Engineer: The target is phloem sap 13 kDa protein 1, from Cyperoideae: MAPFPNSVKAPKKLQNPFFSQQKKKKKKKKEPKPDLNRAKMADHGNVVVVSSTQHFKEKVEEAKGANKLVVIDFTATWCPPCRFIAPVFEALSKQFPDVVFLKVDVDEQKEVAQEYEVSAMPTFAFLKDGVKIDEIVGADKTSLETKVVQYATSV

The starting binder is a 64-residue minibinder: SDRRRERRELRRQMREVRREYRRIMREAGRGGDSPENRRMIRWARRSMEYTMRFLRRQLRELRQ

Backbone model:
């Protein structure tokens, strides 16, 4: 307020550019924007977050039937390097919409993590025809980008 | 100058990774000696080592 409080009294605008209060419109009404916070927490680009072993198997079979590459990010909430590379994985998922990008939390999907013998996070696995053809262990951005391009454009 | 800024950012990331790793190891140590706790410690250590190896390589390439 101080700066030109007087003269530039925020006529509304300021506090209004959005009149957050129309909030009365609060975004509407009382119904909390039901998906707003969830969308923010689930903003993973085109990445599918695996919710169960069955969900994982269904996505792999879908990709196999459609002849699509699958890239899996095995991650954990306690994994600091996973935080640094997650945006790269998400950006690749938007850049390659014909590739299936899955995110698997190793503590929530222990059976899947065990099947792929994951013991360090992040680990990225590459599948073709339901079979693992390669993997990257560690938050190696350069290898992740290179291998996604390599396998997505292989004829 | 840009290389200098990039090197500083890489060093900052390395410090952050080490700090978080030490926090995880300390919390795991309070959990006692169980198979699950030992597995998490092994996995956290490996995860940190692989990532630090990559960050050190990137830092070395920026020196040239």
């Amino acid at each position: 307020m101080a700066p030109f409080p007087n003269s530039v009294k925020a006529p509304k605008k300021l506090q209004n550019p959005f009149f957050s209060q129309q909030k009365k419109k609060k975004k509407k009404k009382k119904e909390p924007k039901p998906d707003l916070n969830r969308a923010k927490m689930a903003d993973h680009g085109n990445v599918v977050v695996v919710s169960s072993t069955q969900h994982f198997k269904e996505k792999v079979e879908e990709a196999k039937g459609a002849n699509k590459l699958v890239v899996i990010d095995f991650t954990a909430t306690w994994c600091p390097p996973c935080r640094f590379i997650a945006p790269v994985f998400e950006a690749l998922s938007k850049q390659f919409p014909d590739v299936v990008f899955l995110k698997v939390d190793v503590d929530e999907q222990k059976e899947v993590a065990q099947e792929y013998e994951v013991s360090a996070m992040p680990t990225f696995a590459f599948l073709k025809d339901g079979v693992k053809i390669d993997e990257i262990v560690g938050a190696d951005k350069t290898s992740l980008e290179t291998k996604v391009v390599q396998y997505a454009t292989s004829v | 100058s840009d290389r200098r800024r990039e090197r500083r950012e890489l060093r900052r990331q390395m410090r952050e990774v080490r700090r978080e790793y030490r926090r995880i190891m300390r919390e795991a140590g309070r959990g006692g000696d169980s198979p699950e706790n030992r597995r998490m410690i092994r996995w956290a250590r490996r995860s940190m080592e692989y990532t630090m190896r990559f960050l050190r390589r990137q830092l070395r390439e920026l020196r040239q």

Where does it sit?

Analyst: Its first helix lies against target W78, P80 and F84. Its second runs from W78 past the S119–M121 loop to V137 and D140. All structures and binding effects here come from computation, not experiment. Residues numbered above 64 are the target's, and lower ones are the binder's unless I say otherwise.

Engineer: What do T51→F and F54→Y do? In helix 2, T51 touches P81 and hydrogen-bonds to the A139 backbone, while F54 rests on D140.

Analyst: Predicted binding is much stronger, and this variant becomes the parent. F51 packs against P81, F84 and A139, and Y54 against F84, D140 and K141. Covering more nonpolar surface probably outweighs the lost hydrogen bond.

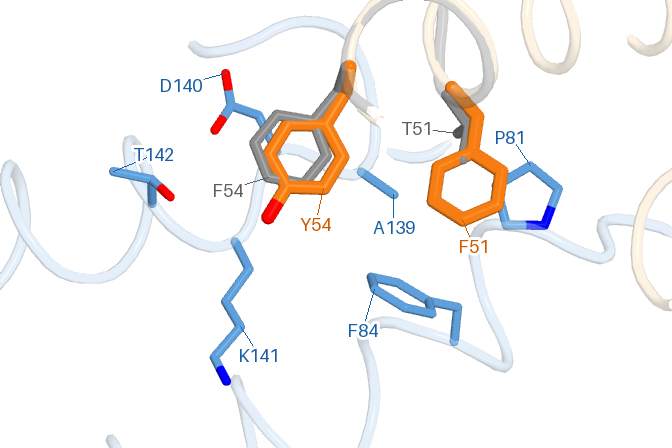
T51→F and F54→Y near P81, F84 and D140, with old side chains gray, new ones orange and target residues blue. Throughout, dashed lines are the polar contacts of just the one model drawn; some don't hold up in repeat predictions, and the text doesn't count them.

Engineer: And R18→F, R39→Y and Y50→W? R18 has no stable contact, R39 forms a salt bridge with D107, and Y50 covers A120 and V137.

Analyst: The variant underperforms badly in silico. Y39 only hydrogen-bonds to D107, W50 trades A120 for G138, and R46 loses its hydrogen bond to S119. The missing charge or the bulkier ring could be responsible.

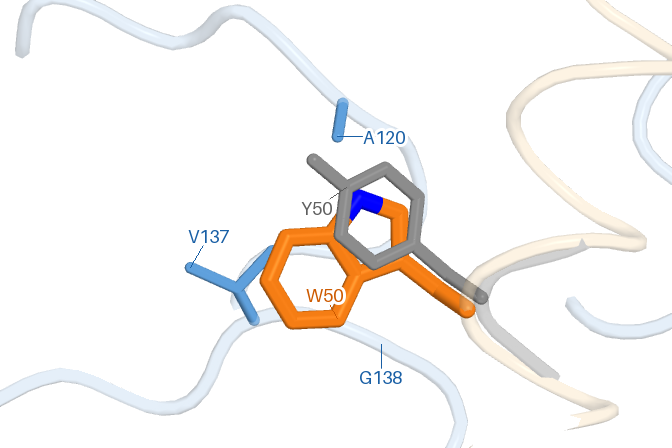
Y50→W beside A120, V137 and G138.

Engineer: What about Q13→E and M48→I? Q13 grazes F84, and M48 holds no contact.

Analyst: That is a poorer predicted binder, although E13 now meets F84 and I48 meets P81. A charge against an aromatic face may be costly.

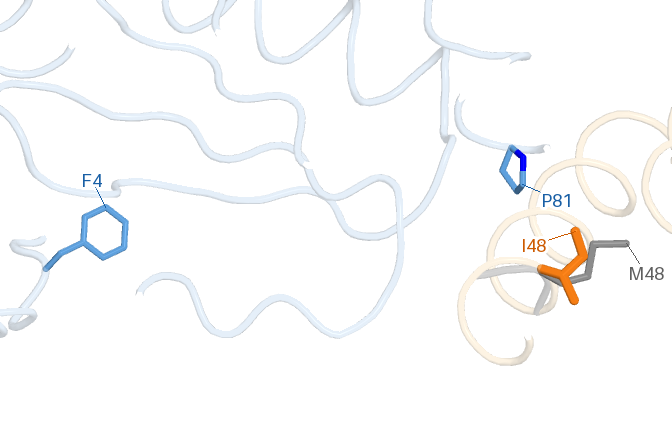
M48→I with target F4 and P81.

Engineer: Take Q13→R, W43→L and R45→M. W43 spans W78, V106, S119 and M121, while R45 is unengaged.

Analyst: Predicted binding weakens. L43 misses V106, R46 loses its bond to S119, and neither R13 nor M45 engages. Leucine is probably too small to replace the indole.

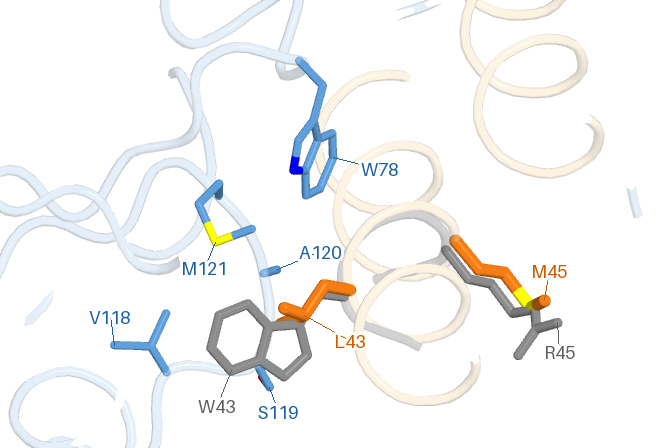
W43→L and R45→M near W78, S119 and M121.

Engineer: Y54 lies across F84, D140 and K141, and R57 pairs with D140. What of Y54→D with R57→K?

Analyst: It underperforms in silico. D54 puts a negative charge near D140, likely repelling it, and K57 hardly reaches that carboxylate.

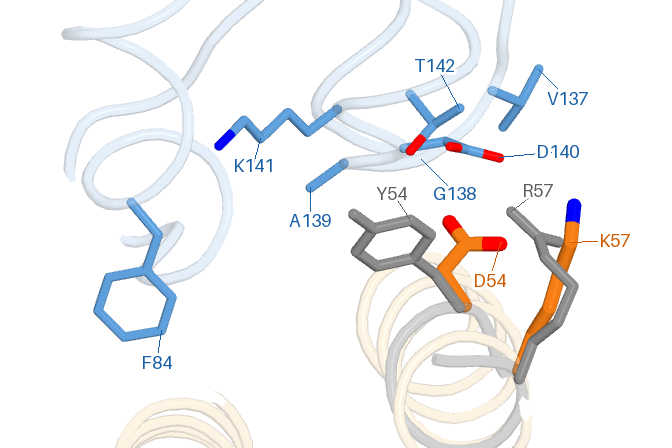
Y54→D and R57→K around D140 and K141.

Engineer: How does R39→Y fare with E49→Y? R39 has its D107 bridge, and E49 no regular partner.

Analyst: It is a far poorer predicted binder. Neither tyrosine settles on the target, so the lost bridge is the likeliest cause.

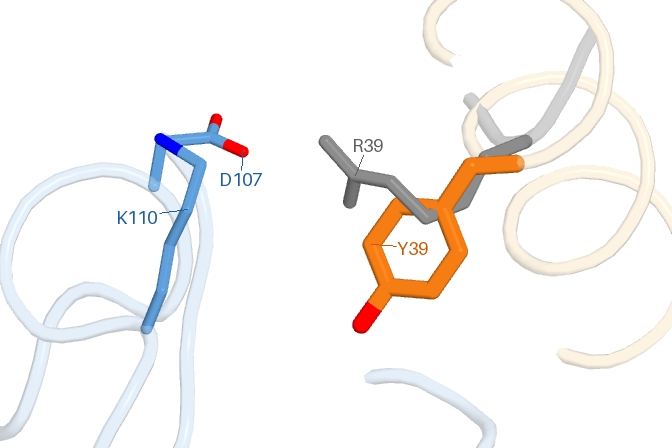
R39→Y near D107 and K110.

Engineer: In helix 1, V17 brushes P80, while E20 packs against it and pairs with R83. What about V17→E and E20→F?

Analyst: Predicted binding is weaker. E17 only skims P80 and P81. F20 keeps the P80 contact but cannot pair with R83, which may explain the decline.

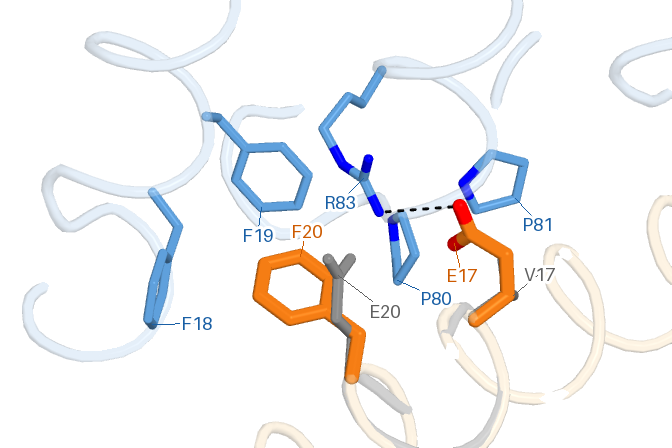
V17→E and E20→F near P80, P81 and R83.

Engineer: Suppose E49→Q joins Y54→R and R57→K, changing the free glutamate and both neighbors of D140.

Analyst: The variant falls far behind in silico. R54 touches only D140, while Q49 and K57 find no lasting partner. Positive charge alone seems no substitute for the ring and the original bridge.

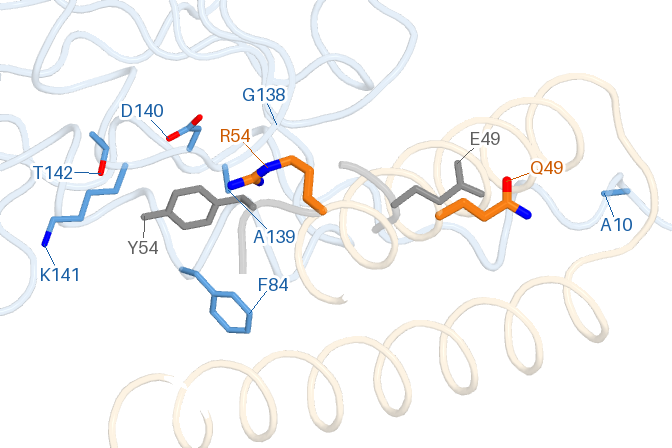
Y54→R and E49→Q, with F84, D140 and K141.

Engineer: And E20→N with Y54→F, removing R83's partner and the hydroxyl from the ring beside D140?

Analyst: Predicted binding is much weaker. The binder docks differently, with N20 on W78 and F54 on P80, P81 and F84. The charge, the hydroxyl or both may help hold the parent's orientation.

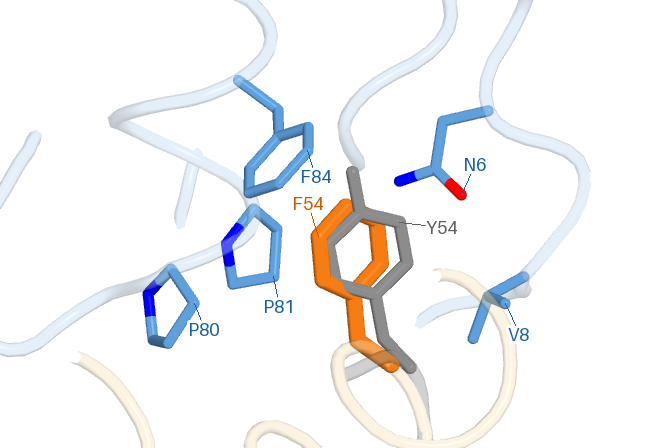
Y54→F near P80, P81 and F84.

Engineer: R46 hydrogen-bonds to S119, and R56 has no consistent contact. What do R46→D and R56→Y give?

Analyst: A much poorer predicted binder. D46 scarcely reaches S119 and A120, and Y56 stays unengaged. Aspartate is probably too short to replace arginine's bond.

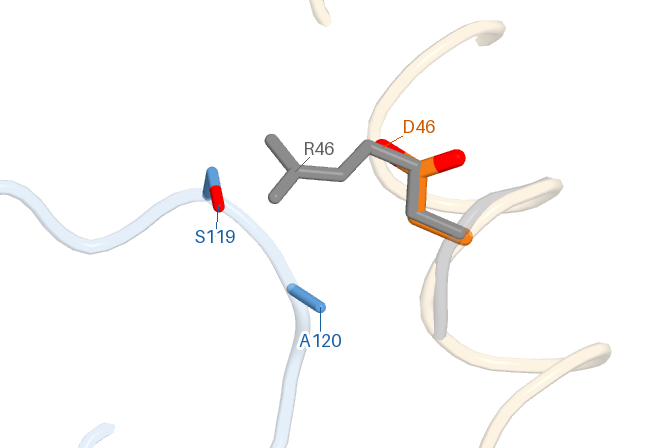
R46→D beside S119 and A120.

Engineer: What happens with F51→Q and Y54→N, replacing both rings that lie on F84?

Analyst: The pair underperforms in silico. Q51 and N54 hydrogen-bond to the backbones of A139 and V137, respectively, but both leave F84. Those bonds apparently cannot repay the lost aromatic packing.

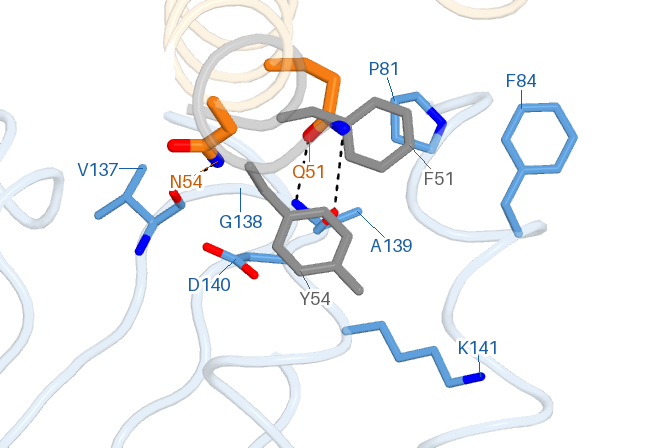
F51→Q and Y54→N with F84, V137 and A139.

Engineer: Consider R39→N and R57→Y, at the bridges to D107 and D140.

Analyst: Predicted binding drops sharply. Neither replacement keeps hold of the target, which suggests that at least one bridge matters.

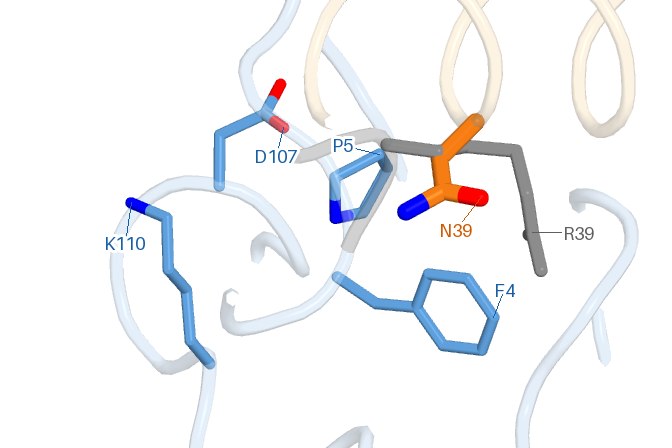
R39→N near D107 and K110.

Engineer: How about A44→M, M52→W and Y54→S? A44 touches W78, M52 is free, and Y54 reaches F84, D140 and K141.

Analyst: It makes a poorer predicted binder. M44 adds P80, but W52 finds nothing and S54 retains only D140. Losing the ring plausibly outweighs the gain.

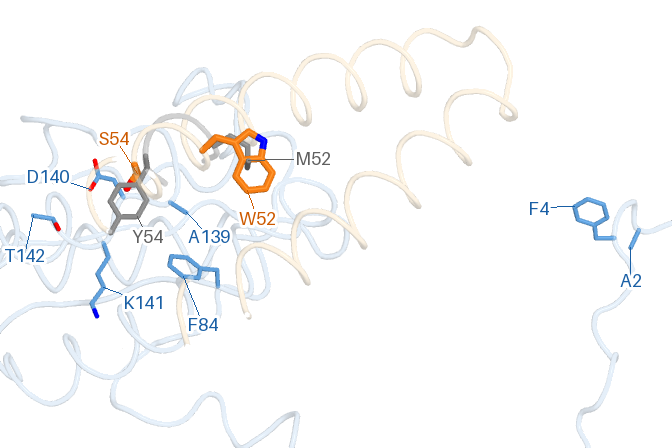
Y54→S and M52→W, with F84, D140 and K141.

Engineer: And F51→I, M52→L and R56→Y? Of these, only F51 engages the target, at P81, F84 and A139.

Analyst: This underperforms heavily in silico. The binder takes another orientation, with I51 on P81 and target F18, and the other two unengaged. A branched side chain may fit this patch less well than a flat ring.

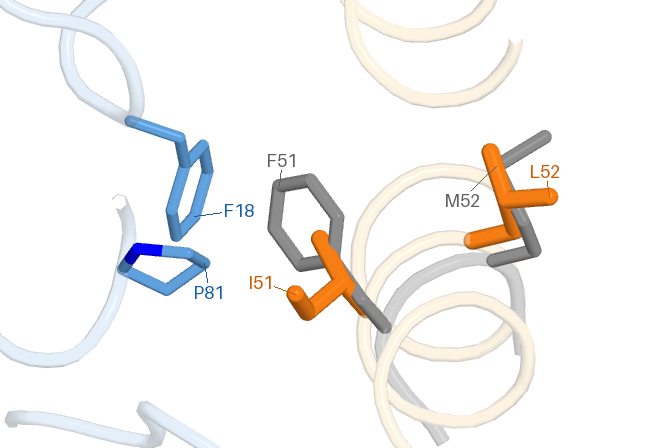
F51→I and M52→L, with target F18 and P81.

Engineer: What of M48→F and Q58→K? M48 lacks a stable partner, and Q58 brushes T142.

Analyst: Predicted binding is essentially unchanged, so the parent stays. F48 and K58 engage no more than their predecessors.

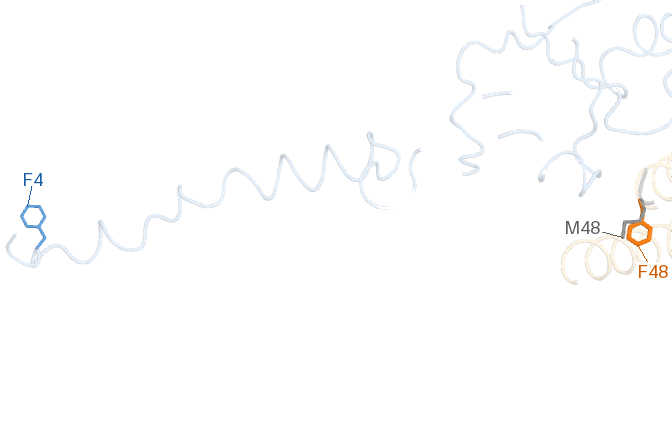
M48→F with target F4.

Engineer: Take Q13→L, E36→D and Y50→I. Q13 grazes F84, E36 is free, and Y50 sits on A120 and V137.

Analyst: The variant outperforms in silico and becomes the parent. L13 packs against target F18 and F84, D36 pairs with K110, and I50 keeps V137. R46 gains A120, while Y54 loses K141. Leucine probably suits those rings, but no single mutation can take the credit.

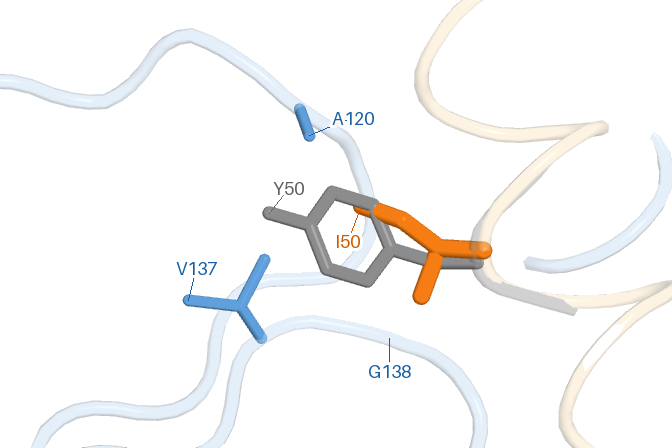
Y50→I beside A120, V137 and G138.

Engineer: In this parent, M40 rests on W78 and Y54 on D140. What do M40→L and Y54→K do?

Analyst: Predicted binding is weaker. L40 keeps W78 and K54 forms a salt bridge with D140, but the D36–K110 pair disappears. Again, charge may be a poor substitute for tyrosine.

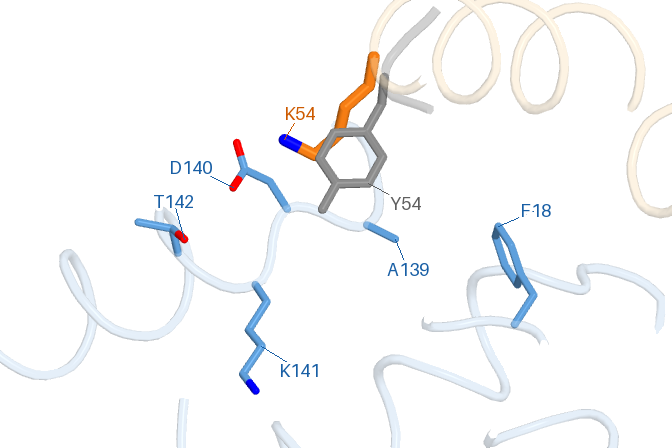
Y54→K near D140 and K141.

Engineer: And E9→Q with Y21→H? E9 touches target P17, and Y21 just brushes P80.

Analyst: That is a better predicted binder, and it becomes the parent. Q9 has no stable contact, H21 still skims P80, and the D36–K110 pair is lost. The contacts don't explain the gain.

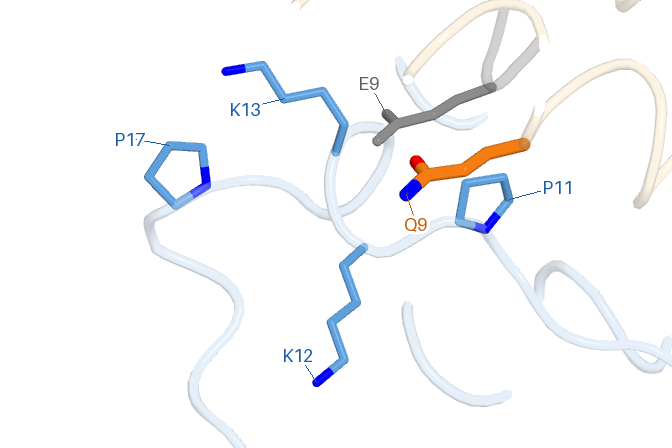
E9→Q near target K12, K13 and P17.

Engineer: Which design comes out best overall?

Analyst: That one, carrying E9→Q, Q13→L, Y21→H, E36→D, Y50→I, T51→F and F54→Y. Its modelled interface is confident, and its predicted binding is far stronger than the starting binder's: SDRRRERRQLRRLMREVRREHRRIMREAGRGGDSPDNRRMIRWARRSMEIFMRYLRRQLRELRQ

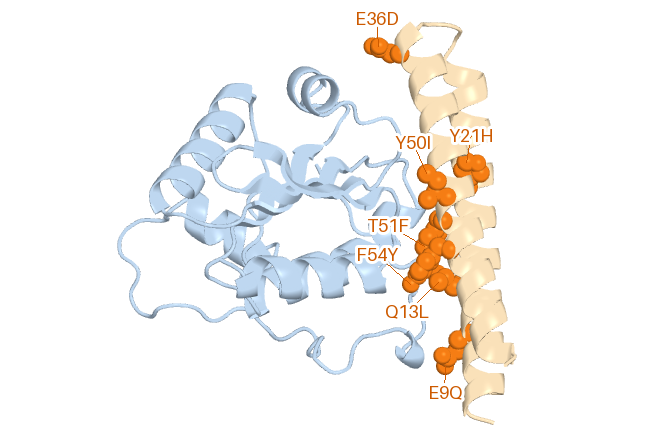
The final complex, with the target pale blue, the binder pale orange and side chains changed from the start as orange spheres.

Engineer: So what does this target want?

Analyst: The predictions favor nonpolar cover for its exposed rings: L13 and F51 on F84, with F51 also on P81, and I24, M40, W43 and A44 around W78. Position 43 seems to need a large aromatic, position 54 a tyrosine beside D140, and position 50 does well with a compact hydrophobe on V137.

Around that packing, they favor an acid at 20 for R83, arginine at 46 for S119 and at 57 for D140, and S47 hydrogen-bonding to the M121 backbone. R39 also looks worth keeping, although its D107 bridge is not among the final contacts.

They disfavor charge at 13, an acid next to D140, and trading the rings at 51 and 54 for polar side chains. Aromatics that never reach the target show no benefit. Since every variant combines mutations, each single-position preference remains an inference.